Student: The target is a DNA-binding phage protein from bacteria, and the site is a mostly helical surface. The binder is a nanobody, numbered sequentially rather than by an antibody scheme.

Target sequence: MALTVDYRETIANRIQNDPAFARALLDEATSMLLNGETEAARLLMRDLTHGLMGFEGLSKATGTPSKSLHRMLSKAGNPGMDALGAIFRQLTRAVLDAPAAVAHVQPAEALSA

Starting nanobody: QLQLVETGGGLVKPGGSLRLSCVVSGFTLSNYQMAWVRQAPGKELEWVSSINAKLGYTYYEDSVKGRFTISTDNAKNTLYLQMSSLKPEDTAVYYCAREGLYGDGYDYWGQGTQVTVSS

In silico complex, binder last:
Amino acid sequence: MALTVDYRETIANRIQNDPAFARALLDEATSMLLNGETEAARLLMRDLTHGLMGFEGLSKATGTPSKSLHRMLSKAGNPGMDALGAIFRQLTRAVLDAPAAVAHVQPAEALSA
Amino acid sequence: QLQLVETGGGLVKPGGSLRLSCVVSGFTLSNYQMAWVRQAPGKELEWVSSINAKLGYTYYEDSVKGRFTISTDNAKNTLYLQMSSLKPEDTAVYYCAREGLYGDGYDYWGQGTQVTVSS
């Protein structure tokens, strides 16, 4: 059973459908980064990117080629501080601009279904 | 079996319009980042536009912004690209593609539809 295939599709879909989950993952990525768990942080940021704006959207928003962004957020990535900050800013805006208020006040079922 | 099928290409004069369609089966397109990507003769693939239909995010390459509009009809599981004010440099094969969740790039592609802009 290929757990990783089902898991990542499930995570991306849940980020799209559950703003509280997307916010929690963003908070977790921030905490991992501050605790030195940088590989895990980059992989959570990758999942958030896939579920929110996608890598082409992140590329447009940051001015960084999408292939470079994908490499930066990979297991072997090593983004500089400025690149990391730009990416975090865009993920944060997307989480805040997602229909989070609608998702929190709307039936949670509508976004989780 | 996942399938993406593009239609709507053709020959059009400069300044003209076309609407490309991509009918998707085997997955729900609103759960993925979907894109139009094009390849002009002898050139590399070029990203054109992307959409997250569930969240309503759309993005465009600078040269097509204001002329092209990406959209979806989620009930028909169909992606669209409305192209207007077409120019000879828009001549290309246009592909519908799904952004992959593993590795970089796109994991599924259509067969493409030819758009030719010529006098």
């Amino acid at each position: 059973m290929a757990l990783t295939v089902d898991y990542r599709e499930t995570i991306a879909n849940r980020i799209q459908n559950d703003p509280a989950f997307a916010r929690a993952l963003l908070d977790e990525a921030t905490s991992m980064l501050l605790n030195g768990e940088t590989e895990a942080a980059r992989l959570l940021m990758r999942d958030l990117t896939h579920g929110l704006m996608g890598f082409e959207g992140l590329s447009k928003a940051t001015g960084t080629p999408s292939k470079s962004l994908h490499r930066m957020l990979s297991k072997a990535g090593n983004p500089g501080m400025d690149a990391l900050g730009a990416i975090f800013r865009q993920l944060t805006r997307a989480v805040l601009d997602a229909p989070a208020a609608v998702a929190h006040v709307q039936p949670a079922e509508a976004l989780s279904a | 079996q996942l399938q993406l099928v593009e239609t709507g290409g053709g020959l059009v004069k400069p300044g003209g319009s076309l609407r490309l369609s991509c009918v998707v089966s085997g997955f729900t397109l609103s759960n993925y980042q979907m894109a139009w990507v094009r390849q002009a003769p002898g050139k590399e693939l070029e990203w054109v536009s992307s959409i997250n239909a569930k969240l309503g995010y759309t993005y465009y390459e600078d040269s097509v912004k204001g002329r092209f509009t990406i959209s979806t009809d989620n009930a028909k599981n169909t992606l669209y690209l409305q192209m207007s004010s077409l120019k000879p440099e828009d001549t290309a094969v246009y592909y519908c593609a799904r952004e992959g969740l593993y590795g970089d790039g796109y994991d599924y592609w259509g067969q493409g539809t030819q758009v030719t802009v010529s006098s």

Tutor: All structures and binding changes here are computational predictions, not observations. Each design is compared with the template, the best sequence up to that point.

Student: What does E99→S do? In CDR3, the binder's E99 lies against target H50, G54 and F55, hydrogen bonding to H50 and the F55 backbone.

Tutor: It is predicted to be very damaging, and no reliable binding arrangement emerges. Serine is probably too short to reach these partners.

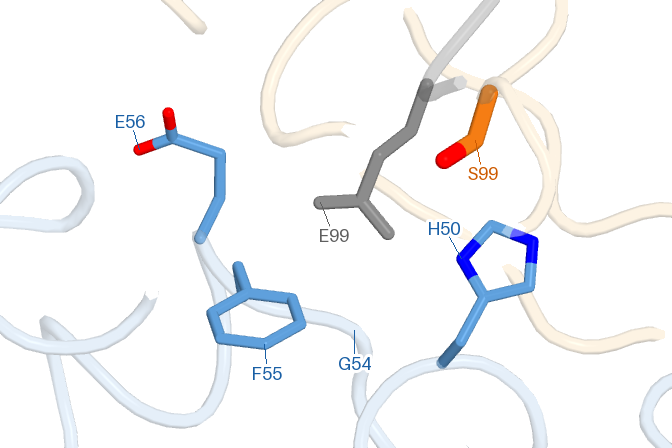
E99→S near target H50, G54, F55 and E56, with the old side chain gray, the new one orange and target residues blue. Here and below, any dashes link polar atoms that lie close in one sampled model; the discussion ignores those that don't recur across predictions.

Student: And E99→D, at those same contacts?

Tutor: The predicted effect is again strongly negative, with the binder's placement uncertain. Aspartate keeps the charge but is one carbon shorter, suggesting that reach matters.

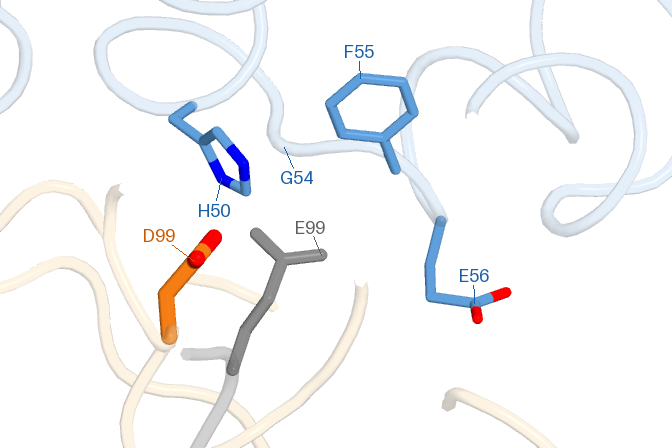
E99→D beside target H50, G54, F55 and E56.

Student: The binder's D104, also in CDR3, rests against target H70. What about D104→L?

Tutor: That is predicted to be severely damaging. There is no trustworthy complex to inspect, but a hydrophobic side chain may suit this polar patch poorly.

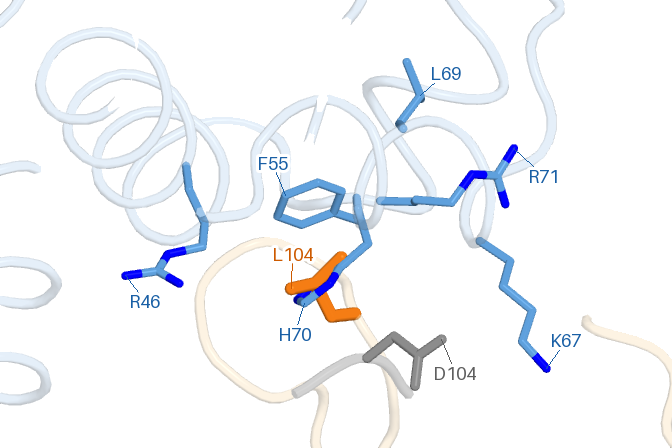
D104→L laid onto the template's pose, near target K67, H70 and R71.

Student: How does N31→R/G100→S fare? N31 in CDR1 touches target N13, and the backbone of G100 in CDR3 hydrogen bonds to target H50.

Tutor: The pair is predicted to be advantageous and enters the template. R31 still touches N13, adding a salt bridge to target E9 and a backbone hydrogen bond to target Q16. S100 keeps the bond to H50. The charge pairing plausibly helps, but neither change is tested alone.

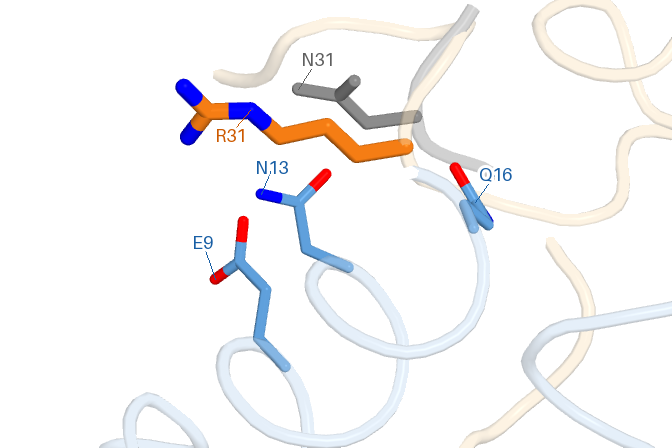
N31→R with target E9, N13 and Q16.

Student: The binder's D104 now sits against target K67 and H70. What happens with D104→Q?

Tutor: The predicted effect is strongly negative, without a dependable pose. Glutamine, like leucine, removes the negative charge, which may be needed near the positive K67.

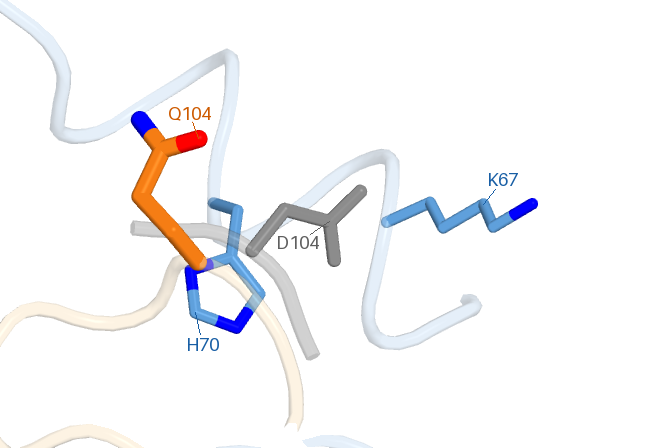
D104→Q laid onto the template's pose, beside target K67 and H70.

Student: In CDR2, N52 hydrogen bonds to the target backbone at G51 and L52. What of N52→F?

Tutor: It is predicted to be highly damaging, and the binder cannot be placed with confidence. A phenyl ring cannot make those bonds and probably crowds the backbone.

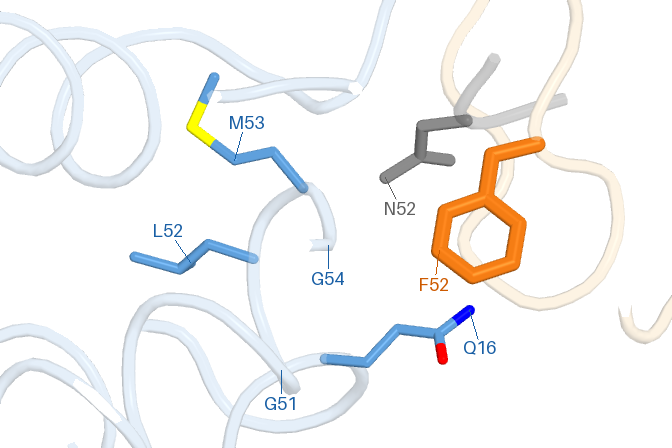
N52→F near target Q16, G51, L52 and M53.

Student: And K54→L? This CDR2 lysine leans on target Q16 and hydrogen bonds to target N17.

Tutor: A large negative effect is predicted, with no convincing complex. Leucine lacks lysine's length and amino group, so it likely cannot engage these amide side chains in the same way.

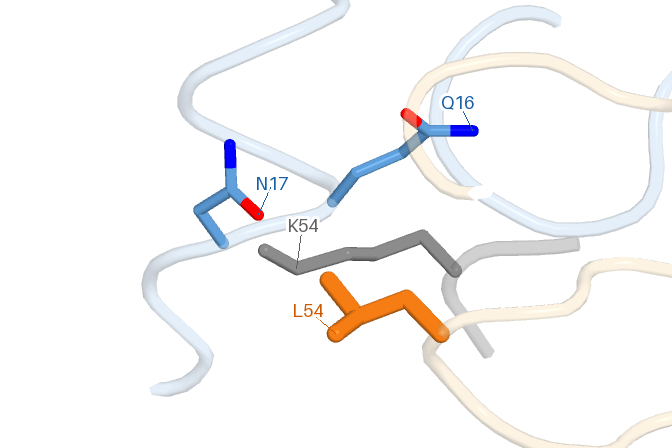
K54→L beside target Q16 and N17.

Student: Y32 in CDR1 lies against target E9 and hydrogen bonds to it. How does Y32→F do?

Tutor: The predicted effect is positive, so F32 joins the template. The ring stays against E9 without the hydrogen bond, and binder R31 loses its backbone bond to target Q16. The hydroxyl seems dispensable, though the contacts do not explain the gain.

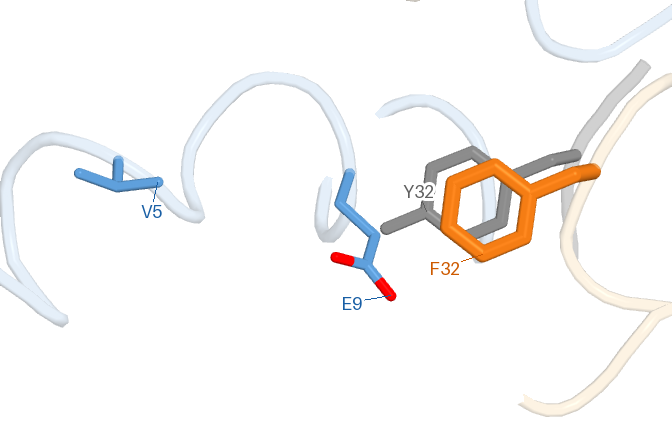
Y32→F with target V5 and E9.

Student: What about L55→I, where the CDR2 leucine touches target Q16, L52 and P99?

Tutor: It is predicted to be damaging. I55 keeps Q16 and L52 but loses P99, while binder Y57 picks up contact with target A98. Branching closer to the backbone may fit this surface less well, so L55 stays.

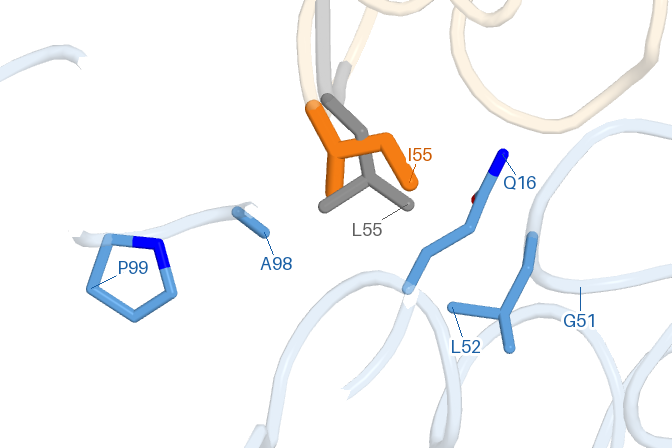
L55→I among target Q16, L52, A98 and P99.

Student: G103 in CDR3 only grazes target H70. What does G103→E do?

Tutor: This change is predicted to be advantageous and is carried forward. E103 also hardly meets H70, so direct contacts offer no explanation. An effect on loop shape or overall charge is possible.

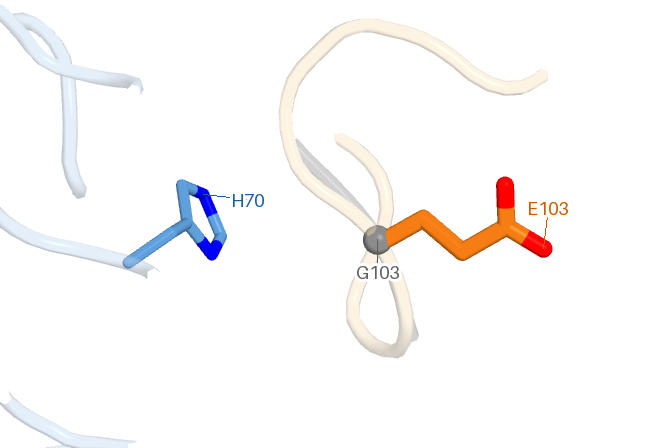
G103→E near target H70.

Student: How about S100→G/L101→V in CDR3? S100 now just brushes target H50. L101 lies against target R8, E9 and H50, its backbone hydrogen bonding to R8 and H50.

Tutor: The predicted effect is strongly negative. The binder shifts, and although G100 and V101 make backbone bonds to H50, the leucine's packing and bond to R8 disappear. So do binder R31's salt bridge to E9 and binder E99's bond to the target E56 backbone. Valine may be too small here, but the changes are not separated.

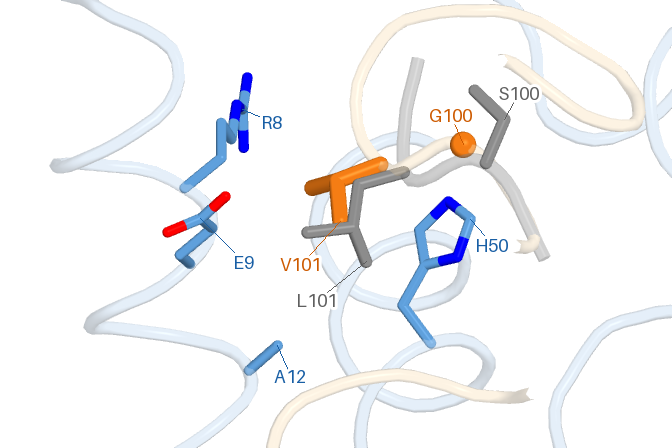
S100→G/L101→V with target R8, E9, A12 and H50.

Student: In this template, E99 touches target G54 and F55 and hydrogen bonds to the backbone of F55 and E56. What follows from E99→I?

Tutor: It is predicted to be very damaging, leaving the binding mode unresolved. Together with serine and aspartate, this suggests the position needs both length and a hydrogen-bond acceptor.

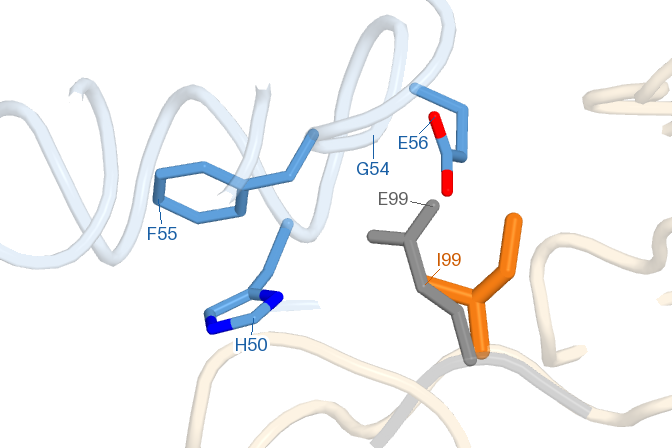
E99→I laid onto the template's pose, near target H50, G54, F55 and E56.

Student: And K54→Y/Y57→N in CDR2? K54 still meets target Q16 and N17. Y57 rests on target L52 and A94 and hydrogen bonds to the backbone of A94 and A98.

Tutor: The prediction is a large negative effect, with no credible pose. Tyrosine may fit poorly at 54, and asparagine probably cannot span the ring's contacts at 57. Either or both could be responsible.

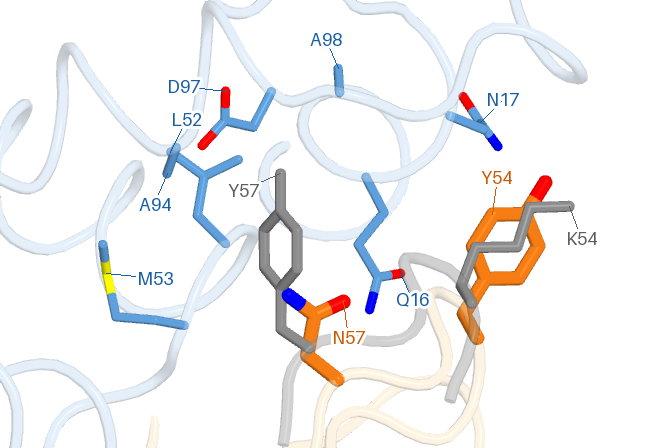
K54→Y/Y57→N near target Q16, N17, L52, A94 and A98.

Student: What about Y102→F/Y106→D in CDR3? Y102 contacts target V5 and R8 and hydrogen bonds to the backbone of T4 and V5. Y106 touches and hydrogen bonds to target E56.

Tutor: The pair is predicted to be severely damaging, and the geometry is uncertain. F102 lacks the bonding hydroxyl, while D106 could repel E56. Their shares cannot be told apart.

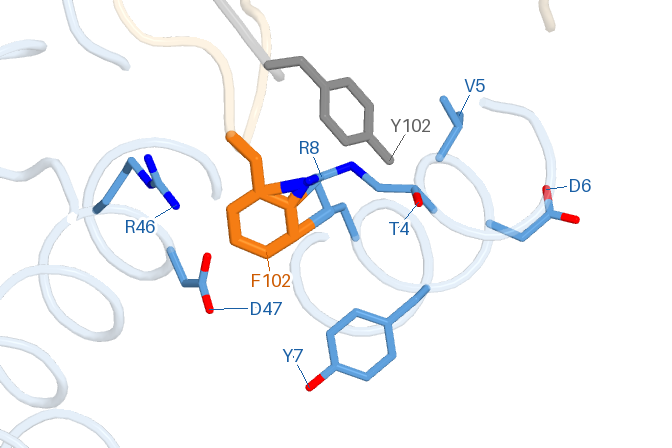
Y102→F beside target T4, V5 and R8.

Student: How does Q33→I/D104→E fare? Q33 in CDR1 touches target G54 and hydrogen bonds to the backbone of target H50 and L52. Binder D104 contacts target K67 and H70 and now hydrogen bonds to target S66.

Tutor: It is predicted to be tolerated, about level with the template, which stays. I33 and E104 keep the packing but lose those hydrogen bonds. Binder S100 gains a backbone bond to H50, while binder S30, W47 and Y57 lose contact with target Q16, K60 and L52, respectively. Retained charge may be why glutamate is accepted at 104 when leucine and glutamine are not.

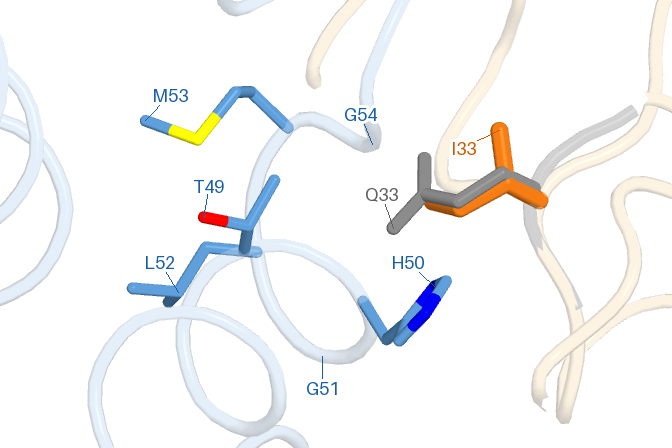
Q33→I near target H50, L52 and G54.

Student: What does N52→S do, given the binder asparagine's bonds to the target backbone at G51 and L52?

Tutor: Its predicted effect is negative. S52 bonds only to L52. Binder Q33 gains contact with target M53, and binder S30 loses its backbone bond to target Q16. Serine seems to fit where phenylalanine does not, yet lacks asparagine's reach.

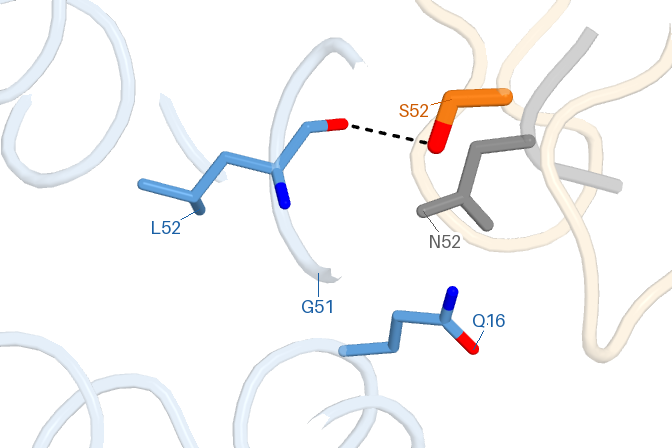
N52→S with target Q16, G51 and L52.

Student: And S30→R/L101→K? The backbone of S30 in CDR1 hydrogen bonds to target Q16, and binder L101 sits among target R8, E9 and H50.

Tutor: That is predicted to be highly damaging, with no settled arrangement on the target. Lysine may bring an unwelcome positive charge near R8, though R30 could also contribute.

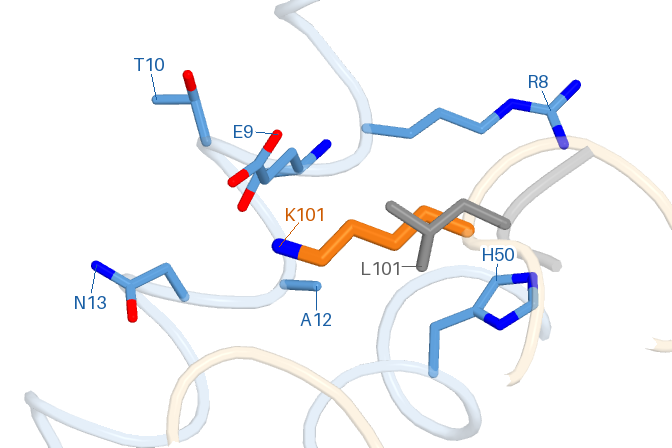
L101→K laid onto the template's pose, near target R8, E9, A12 and H50.

Student: Which design comes out best overall?

Tutor: The one carrying N31→R/Y32→F/G100→S/G103→E. Its predicted advantage over the start is large, and its interface is modelled with confidence.

Its sequence is: QLQLVETGGGLVKPGGSLRLSCVVSGFTLSRFQMAWVRQAPGKELEWVSSINAKLGYTYYEDSVKGRFTISTDNAKNTLYLQMSSLKPEDTAVYYCARESLYEDGYDYWGQGTQVTVSS

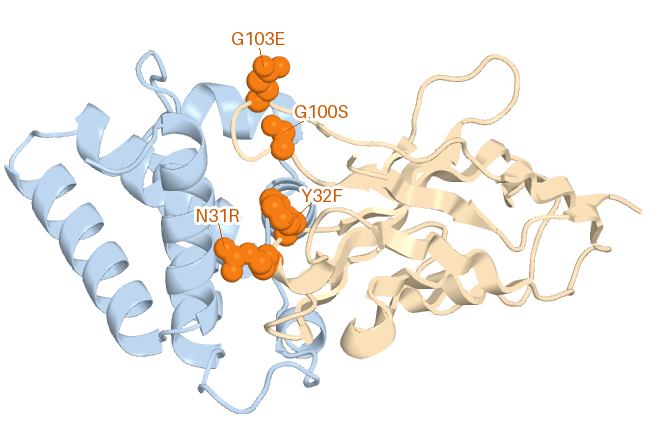
The whole final complex, with the target pale blue, the binder pale orange and side chains that differ from the start as orange spheres.

Student: So what does this target want from a binder?

Tutor: The predictions favor polar side chains that reach the target backbone from G51 to E56, especially glutamate at binder position 99 and asparagine at 52. They also favor an acid at 104 near target K67 and H70, lysine at 54 by target N17, and leucine at 55 against target L52. Phenylalanine suits 32 beside target E9, and glutamate suits 103, both for unclear reasons.

With less certainty, since the evidence comes from paired changes, they favor binder R31 opposite target E9, leucine at 101, and tyrosines at 57, 102 and 106. They argue against shortening 99 or making it hydrophobic, neutralizing 104, putting a bulky or very small residue at 52, and using leucine at 54 or isoleucine at 55.